Designing a Minibinder Against a SUI1 Domain-Containing Protein

The target is a SUI1 domain-containing protein from the Mesangiospermae, the group that holds most flowering plants; the sequence below may be only one domain of it. SUI1 domains are best known from eIF1, a factor that helps the ribosome choose where to start translating.

Target sequence: MSKLFTVPVKEVCINASEATDIVFKYIEQENLVKPTNKSIVILDAALCDALYKGTIKKGSTYPTEIHKKDLGHTFVNRMQPHHRVTRGSESVVCKGALKTIQIMTERRQGNKKVTKLSGMESFLMDAEALASELQKKFACSTSVAKLPGKKGHEVLIQGGVIDDLGRHLVEQYGVPKRYIEVLDKTRK

The binder is a 65-residue minibinder: a long helix, a strand, then a second helix.

Starting design: QRRRRPWLRLLRIYLKMVLKKKKEKKKKKKKKGEFEVEEVYVLPFAFDEEAMEIALAEVERELRQ

Backbone model:
């Protein structure tokens, strides 16, 4: 009946370089480098399971060797990816890939533009606080709505502020550009 | 049961790194409003739960010294 004790996910997370170091330390400790070819690693039961368990088709045999250059990424690919976001003294680790902040601009009735912003909570931003800040900065109406069936919110901004908003997130919040996705539906 | 020993040795290396990093970690200076985003990984839950408990207990005893 005993379950594995609970270890907080953020306390057991490692990056890809650390994961690679672990498996290389293991092969040196267990003397798994092939004596006749130092580029080849012989797989013991534990390492074979770590790298391949559940990936091999029924009736097929598990590999007995792996090239040293493939060891690190093969091991990392078997681990569960998470993302860590740190802002000042706050840090959060969540399972899966970090989703982007979405900025979308579209035209409403007539030629008026609206801008929709979502995904900010993954970057430790409060939707209401951000909406208030943007209202002052861009001198435009904002509102916040909860996304149906999701934990997050959407900030609606009256106006076409897509470029200014993206720049604001990068410059004022330090959000990496790669985590900001922009979709301008007003282009013809 | 003997097959559990190789798993324990791999798991011990992992836990030593994790717990040592935790003990040696110091707060870094951060600019107000600055984000750090890092892709991180967790070992899959395919390991024997008993082996994990044993390995963690061994590593924690080792690190107390």
């Amino acid at each position: 009946m005993s379950k594995l004790f609970t270890v907080p996910v953020k306390e057991v997370c490692i990056n890809a370089s650390e994961a690679t170091d672990i498996v290389f330390k293991y092969i040196e400790q267990e003397n798994l480098v092939k004596p006749t070819n130092k580029s080849i690693v012989i797989l013991d039961a534990a390492l074979c399971d770590a790298l391949y368990k559940g990936t091999i088709k029924k009736g097929s045999t598990y590999p007995t060797e792996i090239h040293k250059k493939d060891l690190g990424h093969t091991f990392v690919n078997r681990m569960q990816p998470h993302h860590r976001v740190t802002r000042g003294s706050e840090s959060v680790v969540c399972k899966g890939a970090l989703k982007t902040i979405q900025i979308m601009t579209e035209r409403r009735q007539g030629n008026k533009k609206v801008t929709k912003l979502s995904g900010m909570e993954s970057f430790l931003m409060d939707a209401e606080a951000l909406a208030s800040e943007l209202q002052k900065k861009f001198a435009c109406s904002t509102s916040v709505a909860k996304l149906p069936g999701k934990k997050g919110h959407e900030v609606l901004i009256q106006g076409g502020v897509i470029d200014d908003l993206g720049r604001h997130l990068v410059e004022q919040y330090g959000v990496p550009k790669r985590y900001i996705e922009v979709l301008d539906k007003t282009r013809k | 049961q003997r097959r559990r020993r190789p798993w324990l040795r791999l798991l011990r290396i992992y836990l030593k790194m994790v717990l040592k990093k935790k003990k040696e970690k110091k707060k870094k200076k951060k600019k107000k409003g600055e984000f750090e985003v890092e892709e991180v990984y967790v070992l899959p839950f395919a390991f024997d739960e008993e082996a994990m408990e044993i390995a963690l207990a061994e590593v924690e005893r080792e690190l107390r010294q």

Now the site. The binder's strand, residues 35 to 42, pairs with the target strand that runs from Q80 to R87. The binder's first helix crosses a target helix that offers greasy I22 and Y26 beside charged E18, K25 and E30. The second helix lies near the target's early residues, L4 and F5. What should each position carry? We try edits on the best design so far, the incumbent, and keep them only when the variant is predicted to do better. Every structure and every binding outcome here is a computed estimate, and only an experiment could confirm it.

1. True or false: compared with the incumbent, E34Y + E38K changes predicted binding very little? True, so the incumbent stays. Position 34 is in the loop before the binder's strand, where Y34 now lies on the target's T86 and forms a backbone pair with G88. Position 38 is mid-strand. E38 had a salt bridge to the target's R84 and a hydrogen bond to N15; K38 loses both but keeps the backbone pairing with R84. Perhaps the new loop contacts offset the lost charge pair, though the two edits can't be separated.

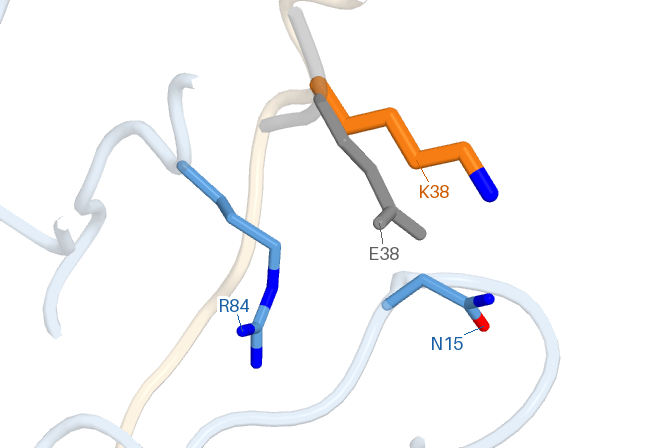
E38K beside the target's N15 and R84, with the old side chain in gray, the new one in orange and the target in blue. Throughout, dashed lines are the polar contacts of just the one model drawn; the description keeps to bonds found in a majority of the models.

2. Would F35W + Y41L be predicted to improve on the incumbent? No, the two come out roughly equal, and neither edit is kept. Both residues are in the binder's strand. W35 still covers the target's V85, R87 and F123, and adds hydrogen bonds to the backbone of Y173 and G174. L41 keeps its backbone pairing with I14 but gives up contact with N15 and V76. One large greasy group has replaced another at each position, which may be why so little changes.

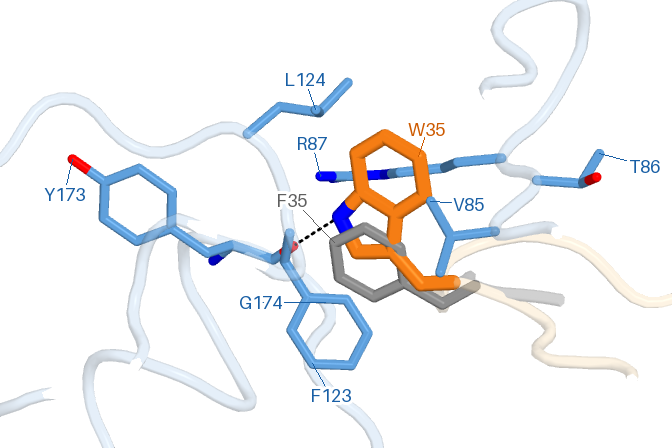
F35W among the target's V85, T86, R87, F123, L124, Y173 and G174.

3. Is the L10I + V40Y + E53S variant predicted to bind the target more strongly? No, it appears to bind more weakly, and the incumbent stands. I10, on the first helix, reaches more of the target than L10 did, adding A46, L47 and F75 to Y26. Y40, in the strand, trades R84 for V93. On the second helix, S53 loses the light touches E53 made near L4. Most contacts survive, so they don't explain the loss, and three edits together leave no single culprit.

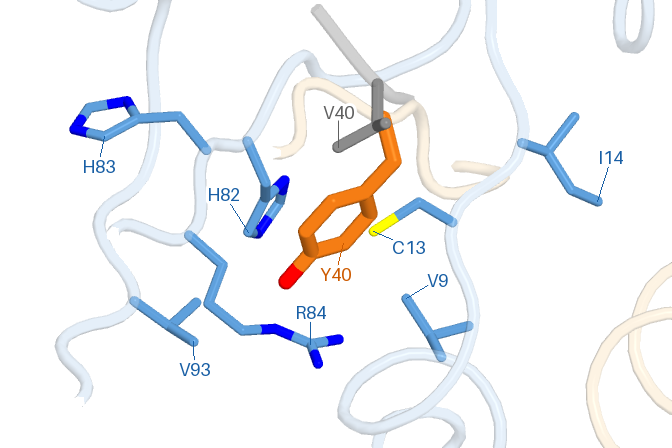
V40Y near the target's V9, C13, I14, H82, H83, R84 and V93.

4. True or false: E38N + E49D makes very little difference to predicted binding? True, and the incumbent is unchanged. N38 loses the salt bridge to the target's R84 and the bond to N15, yet the backbone pairing with R84 holds. At the start of the second helix, D49 gives up E49's contact with L4 and only grazes F5. As with K38, removing the acid at 38 brings no visible penalty, perhaps because the strand pairing persists.

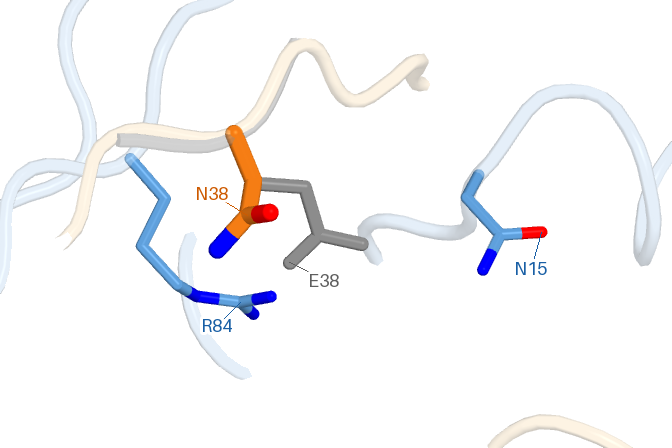
E38N beside the target's N15 and R84.

5. What of R9H + L10F + E38P: is it predicted to be an improvement on the incumbent? No, it is a step backward, and all three edits are dropped. On the first helix, H9 leaves R9's salt bridge with the target's E30 and rests on Y26 instead. F10 gains ground, touching I22, L47, A50 and F75 as well as Y26. In the strand, P38 loses its backbone pairing with R84, and the whole pose shifts. Proline has no backbone NH to offer a strand partner, so it is a reasonable suspect, though not an isolated one.

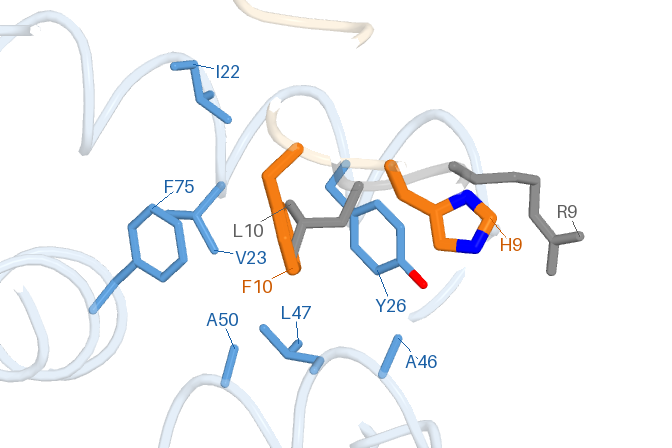
L10F and R9H among the target's I22, V23, Y26, A46, L47, A50 and F75.

6. Does P6Q + F35L appear to bind the target more strongly? Yes, it is predicted to, and both edits enter the incumbent. Position 6 is near the start of the first helix. P6 hardly met the target; Q6 lies against D44, and its side chain hydrogen-bonds to the backbone of A45 and A46. In the strand, L35 covers less than F35 did, keeping R87, F123 and V175 and adding G174. The polar contacts at 6 look like the likelier source of the gain, but the edits arrived together.

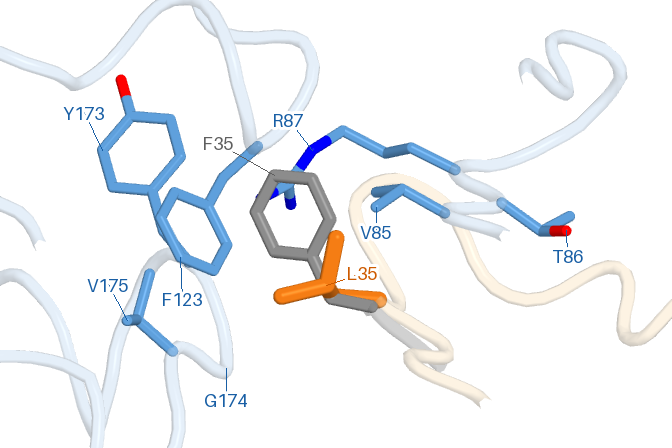
F35L among the target's V85, T86, R87, F123, Y173, G174 and V175.

7. True or false: V18A, on its own, changes predicted binding very little? False; binding is predicted to improve, and A18 is carried forward. Position 18 is midway along the first helix. V18 rested on the target's V12, and the smaller A18 still does. This edit stands alone, so the credit is its own, but the contacts don't say why it helps.

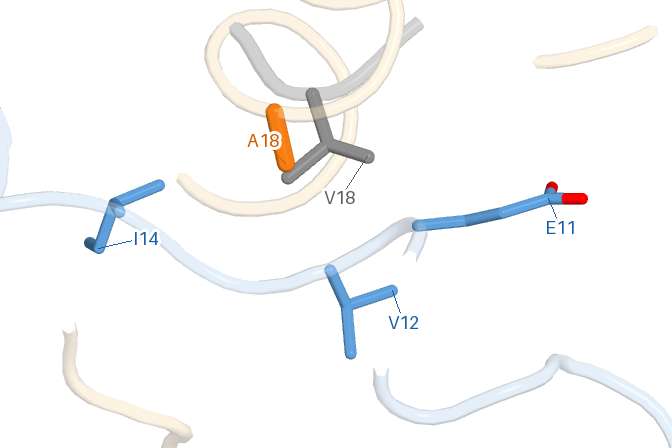
V18A near the target's E11, V12 and I14.

8. Is K25R + K29A + L56Y predicted to be better than the incumbent? Yes, an improvement, and all three edits are kept. Near the end of the first helix, R25 now lies against the target's R84, despite the like charge, while A29 only brushes G88. On the second helix, L56 touched V7 alone; Y56 also reaches P8 and V12 and hydrogen-bonds to E11. A tyrosine offers both a greasy ring and a polar group, which may suit this mixed patch. Still, no variant here tests Y56 by itself.

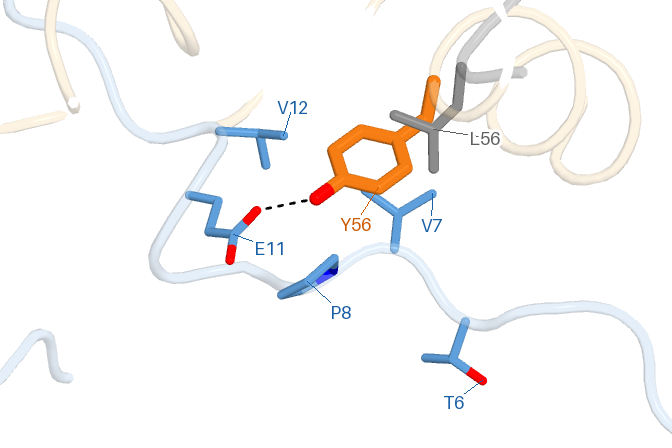
L56Y among the target's T6, V7, P8, E11 and V12.

9. Does Y41F alone appear to bind the target more strongly? No, it is predicted to be comparable, and Y41 stays. In the strand, F41 keeps the backbone pairing with the target's I14 and the same neighbors: N15, A16, V76, M79 and P81. Only the hydroxyl has gone, and Y41 made no side-chain hydrogen bond to the target. The ring seems to do the work here.

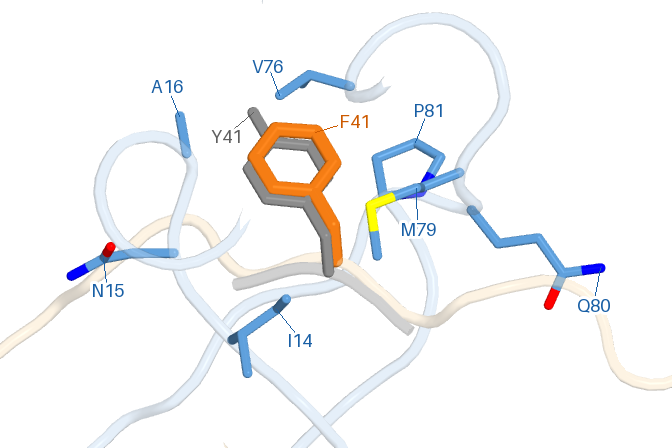
Y41F among the target's I14, N15, A16, V76, M79, Q80 and P81.

10. True or false: K21E + L35M leaves predicted binding about where it was? True, and neither edit is adopted. On the first helix, E21 sits against the target's E18, placing like charges together where K21 had opposite ones. In the strand, M35 spreads wider than L35, adding V85, L124 and Y173 and a backbone pair with G174. The wider contact may make up for the poorer charge match, but that is only an inference.

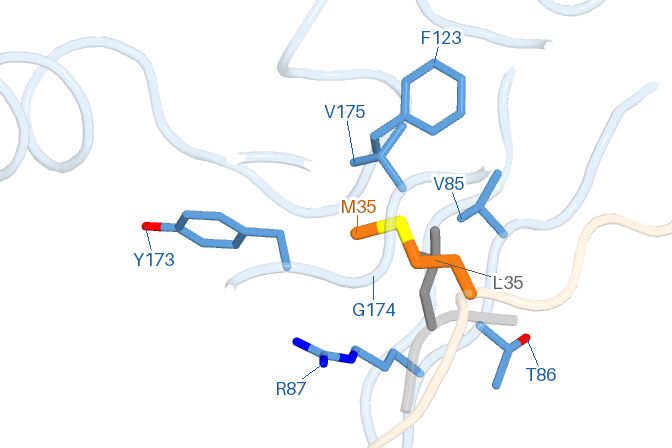
L35M among the target's V85, T86, R87, F123, Y173, G174 and V175.

11. How about I13E + G33Y + Y56S: an improvement on the incumbent, by prediction? No, a large step backward, and the incumbent stays. I13, on the first helix, rested on the target's I22, K25, Y26 and Q29. E13 gains a salt bridge with K25 but loses the other three. Y33, in the loop, bonds to R87 through its own backbone. S56 gives up Y56's bond to E11 and nearly all its contact. Putting a charge on a greasy patch and stripping out an aromatic ring are both plausible causes; the variant can't divide the blame.

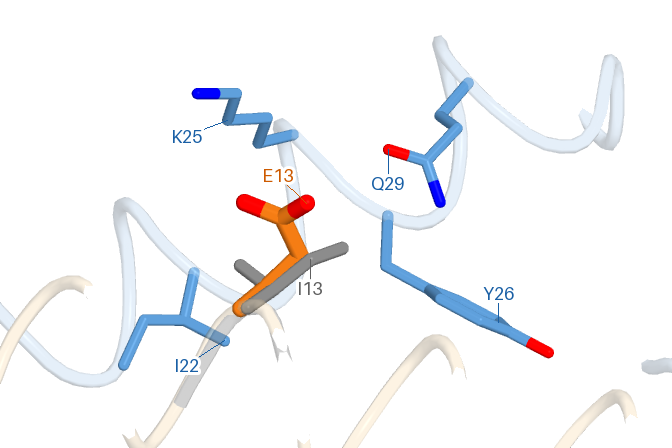
I13E beside the target's I22, K25, Y26 and Q29.

12. Is A18F + F45W + M52I predicted to bind the target more strongly? No, it appears comparable, so A18, F45 and M52 remain. F18 adds the target's E11 to V12. W45, in the loop after the strand, swaps V9 for A50. I52, on the second helix, makes only slight contact, as M52 did. Elsewhere W7 loses A46 and K22 loses E11, so gains and losses may roughly cancel.

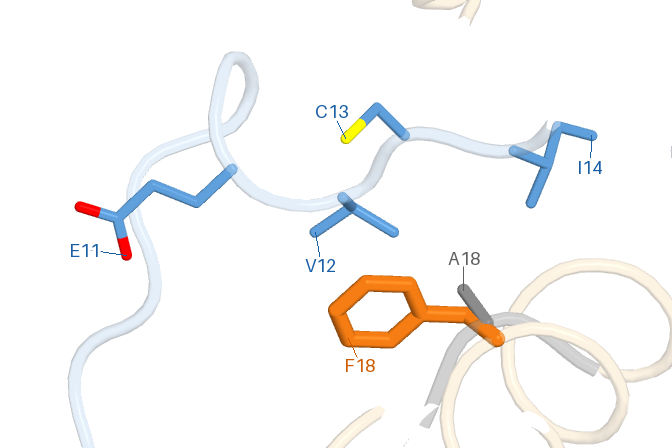
A18F near the target's E11, V12, C13 and I14.

13. True or false: L35M + E53R changes predicted binding very little? True, and the incumbent keeps L35 and E53. M35 again touches more of the target, including V85, L124 and Y173, and pairs with the backbone of G174. On the second helix, R53 still rests on F5 and adds a side-chain bond to its backbone. More contact brings no predicted gain; the contacts don't explain why.

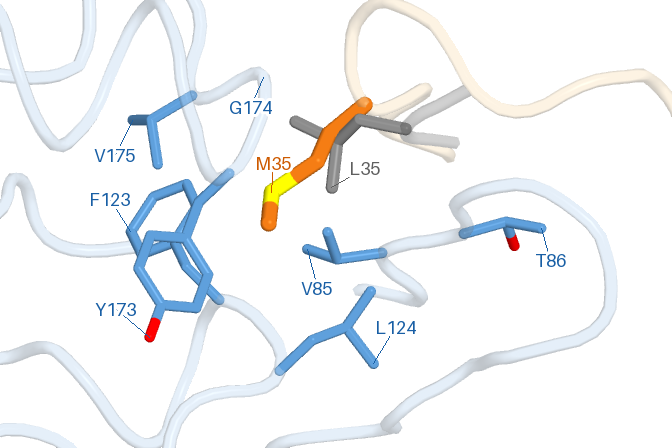
L35M among the target's V85, T86, F123, L124, Y173, G174 and V175.

14. And Q6L + L35M + Y41F: would we call it a predicted improvement? No, it is far worse, and nothing is kept. L6 rests on the target's Y26 and A46 but loses Q6's hydrogen bonds to the backbone of A45 and A46. Nearby, R3 loses its salt bridge with D49. M35 and F41 make the same contacts as before, and F41 alone was neutral, as was M35 in two other pairings. Suspicion therefore falls on L6, perhaps because a greasy side chain can't replace those polar bonds.

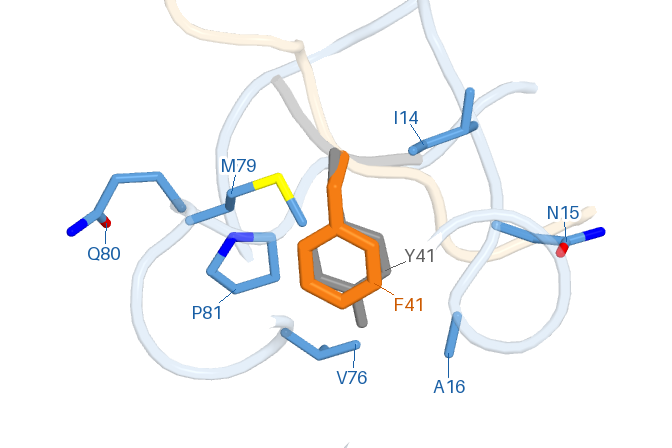
Y41F among the target's I14, N15, A16, V76, M79, Q80 and P81.

15. Does E34P + E53Q appear to bind the target more strongly? No, it is predicted to be comparable, and the incumbent stands. In the loop, P34 grazes the target's T86, R87 and G88 just as E34 did. On the second helix, Q53 moves from F5 to L4. Both positions make light contact, which fits a small effect.

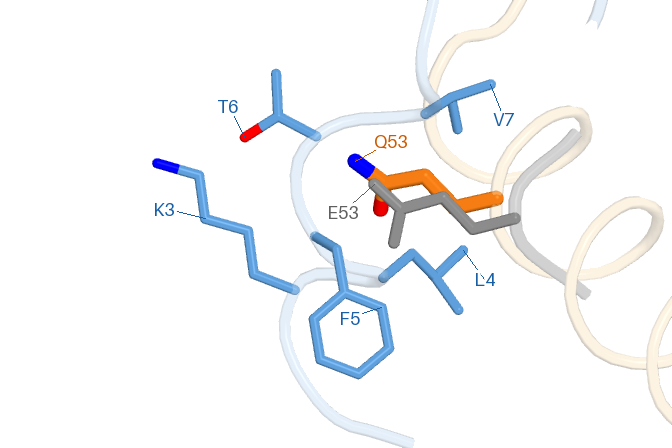
E53Q near the target's K3, L4, F5, T6 and V7.

16. True or false: L19I + E38D + F47G makes little difference to predicted binding? True, and none of the three is carried forward. D38 keeps both the salt bridge and the backbone pairing with the target's R84, losing only the bond to N15. I19, on the first helix, and G47, in the loop, give up contacts that were slight to begin with. The charge at 38 is preserved, which fits the quiet result.

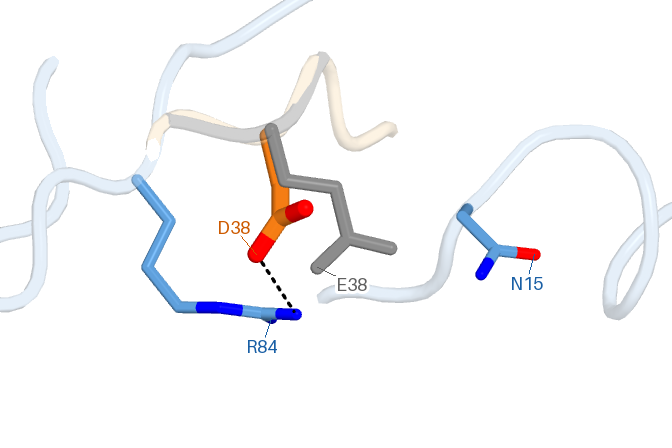
E38D beside the target's N15 and R84.

17. Is R9K + L10M predicted to be an improvement on the incumbent? No, roughly equal, so R9 and L10 stay. On the first helix, K9 keeps the salt bridge with the target's E30. M10 holds Y26 and adds A46, L47 and A50. Swapping one positive charge for another, and one greasy chain for another, plausibly changes little.

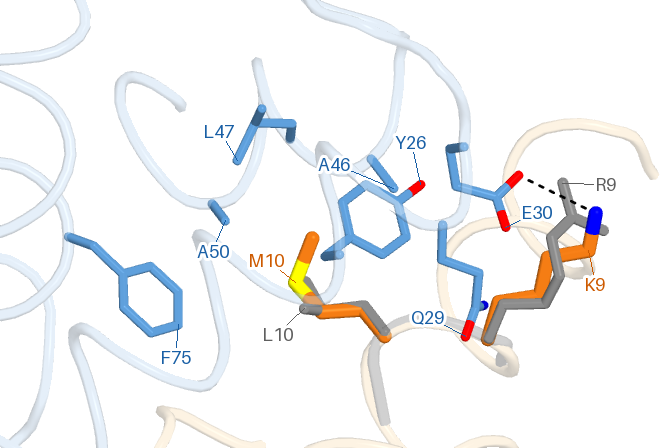
L10M and R9K among the target's Y26, Q29, E30, A46, L47, A50 and F75.

18. Does L43Y + A46Q appear to bind the target more strongly? Yes, it is predicted to, and both edits join the incumbent. Position 43 is in the loop just after the strand. L43 rested on the target's F75 and M79; Y43 keeps both, adds A50, and hydrogen-bonds to A50's backbone through its side chain. Position 46, further along the loop, touches nothing on the target before or after. That points to Y43, whose ring and hydroxyl both find partners, though Q46 was never tested separately.

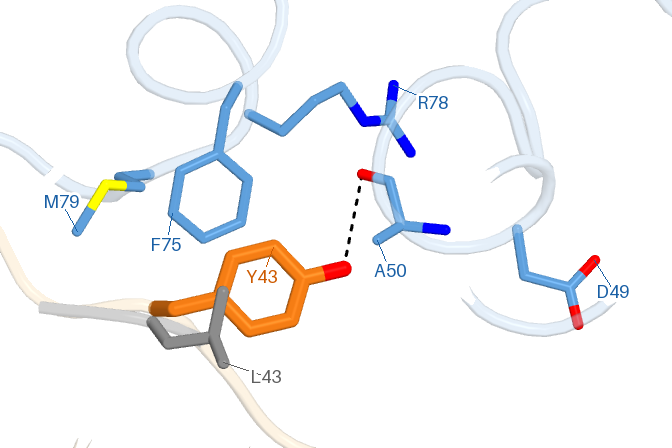
L43Y among the target's D49, A50, F75, R78 and M79.

So the last incumbent is the overall best, and it is predicted to be far better than the start. It carries P6Q, V18A, K25R, K29A, F35L, L43Y, A46Q and L56Y.

Final design: QRRRRQWLRLLRIYLKMALKKKKERKKKAKKKGELEVEEVYVYPFQFDEEAMEIAYAEVERELRQ

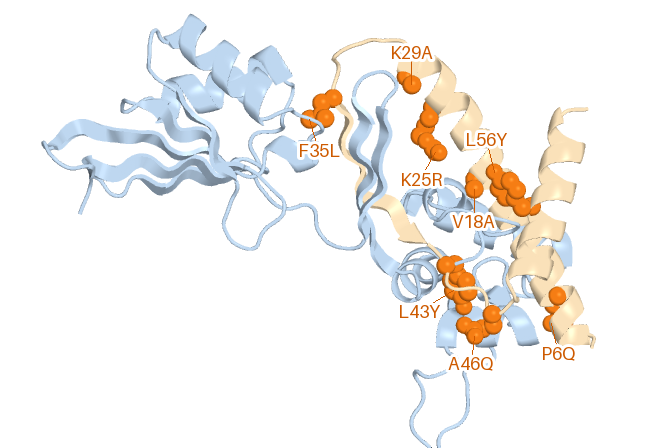
The whole final complex, with the target in pale blue, the binder in pale orange and the side chains that differ from the start as orange spheres.

What, then, does this target want from a binder? The predictions favor a strand, residues 36 to 42, that keeps its backbone pairing with the target's Q80 to T86. Position 38 tolerates E, D, K or N, while proline there appeared only in a weaker variant. Position 41 wants a greasy side chain, and its hydroxyl is dispensable. Position 35 accepts L or M, and extra contact there brought no clear gain.

On the first helix, keep a greasy residue at 13 for I22 and Y26, and be wary of a charge there. Keep a positive charge at 9 for E30. A polar side chain at 6, able to bond to the backbone of A45 and A46, looks valuable, and leucine there looks risky. Alanine at 18 is the one gain that a single edit isolates.

Tyrosines at 43 and 56 are favored where a greasy surface lies beside a polar partner, though each arrived in company. Finally, don't simply count contacts: several variants touched more of the target and were predicted to bind no better.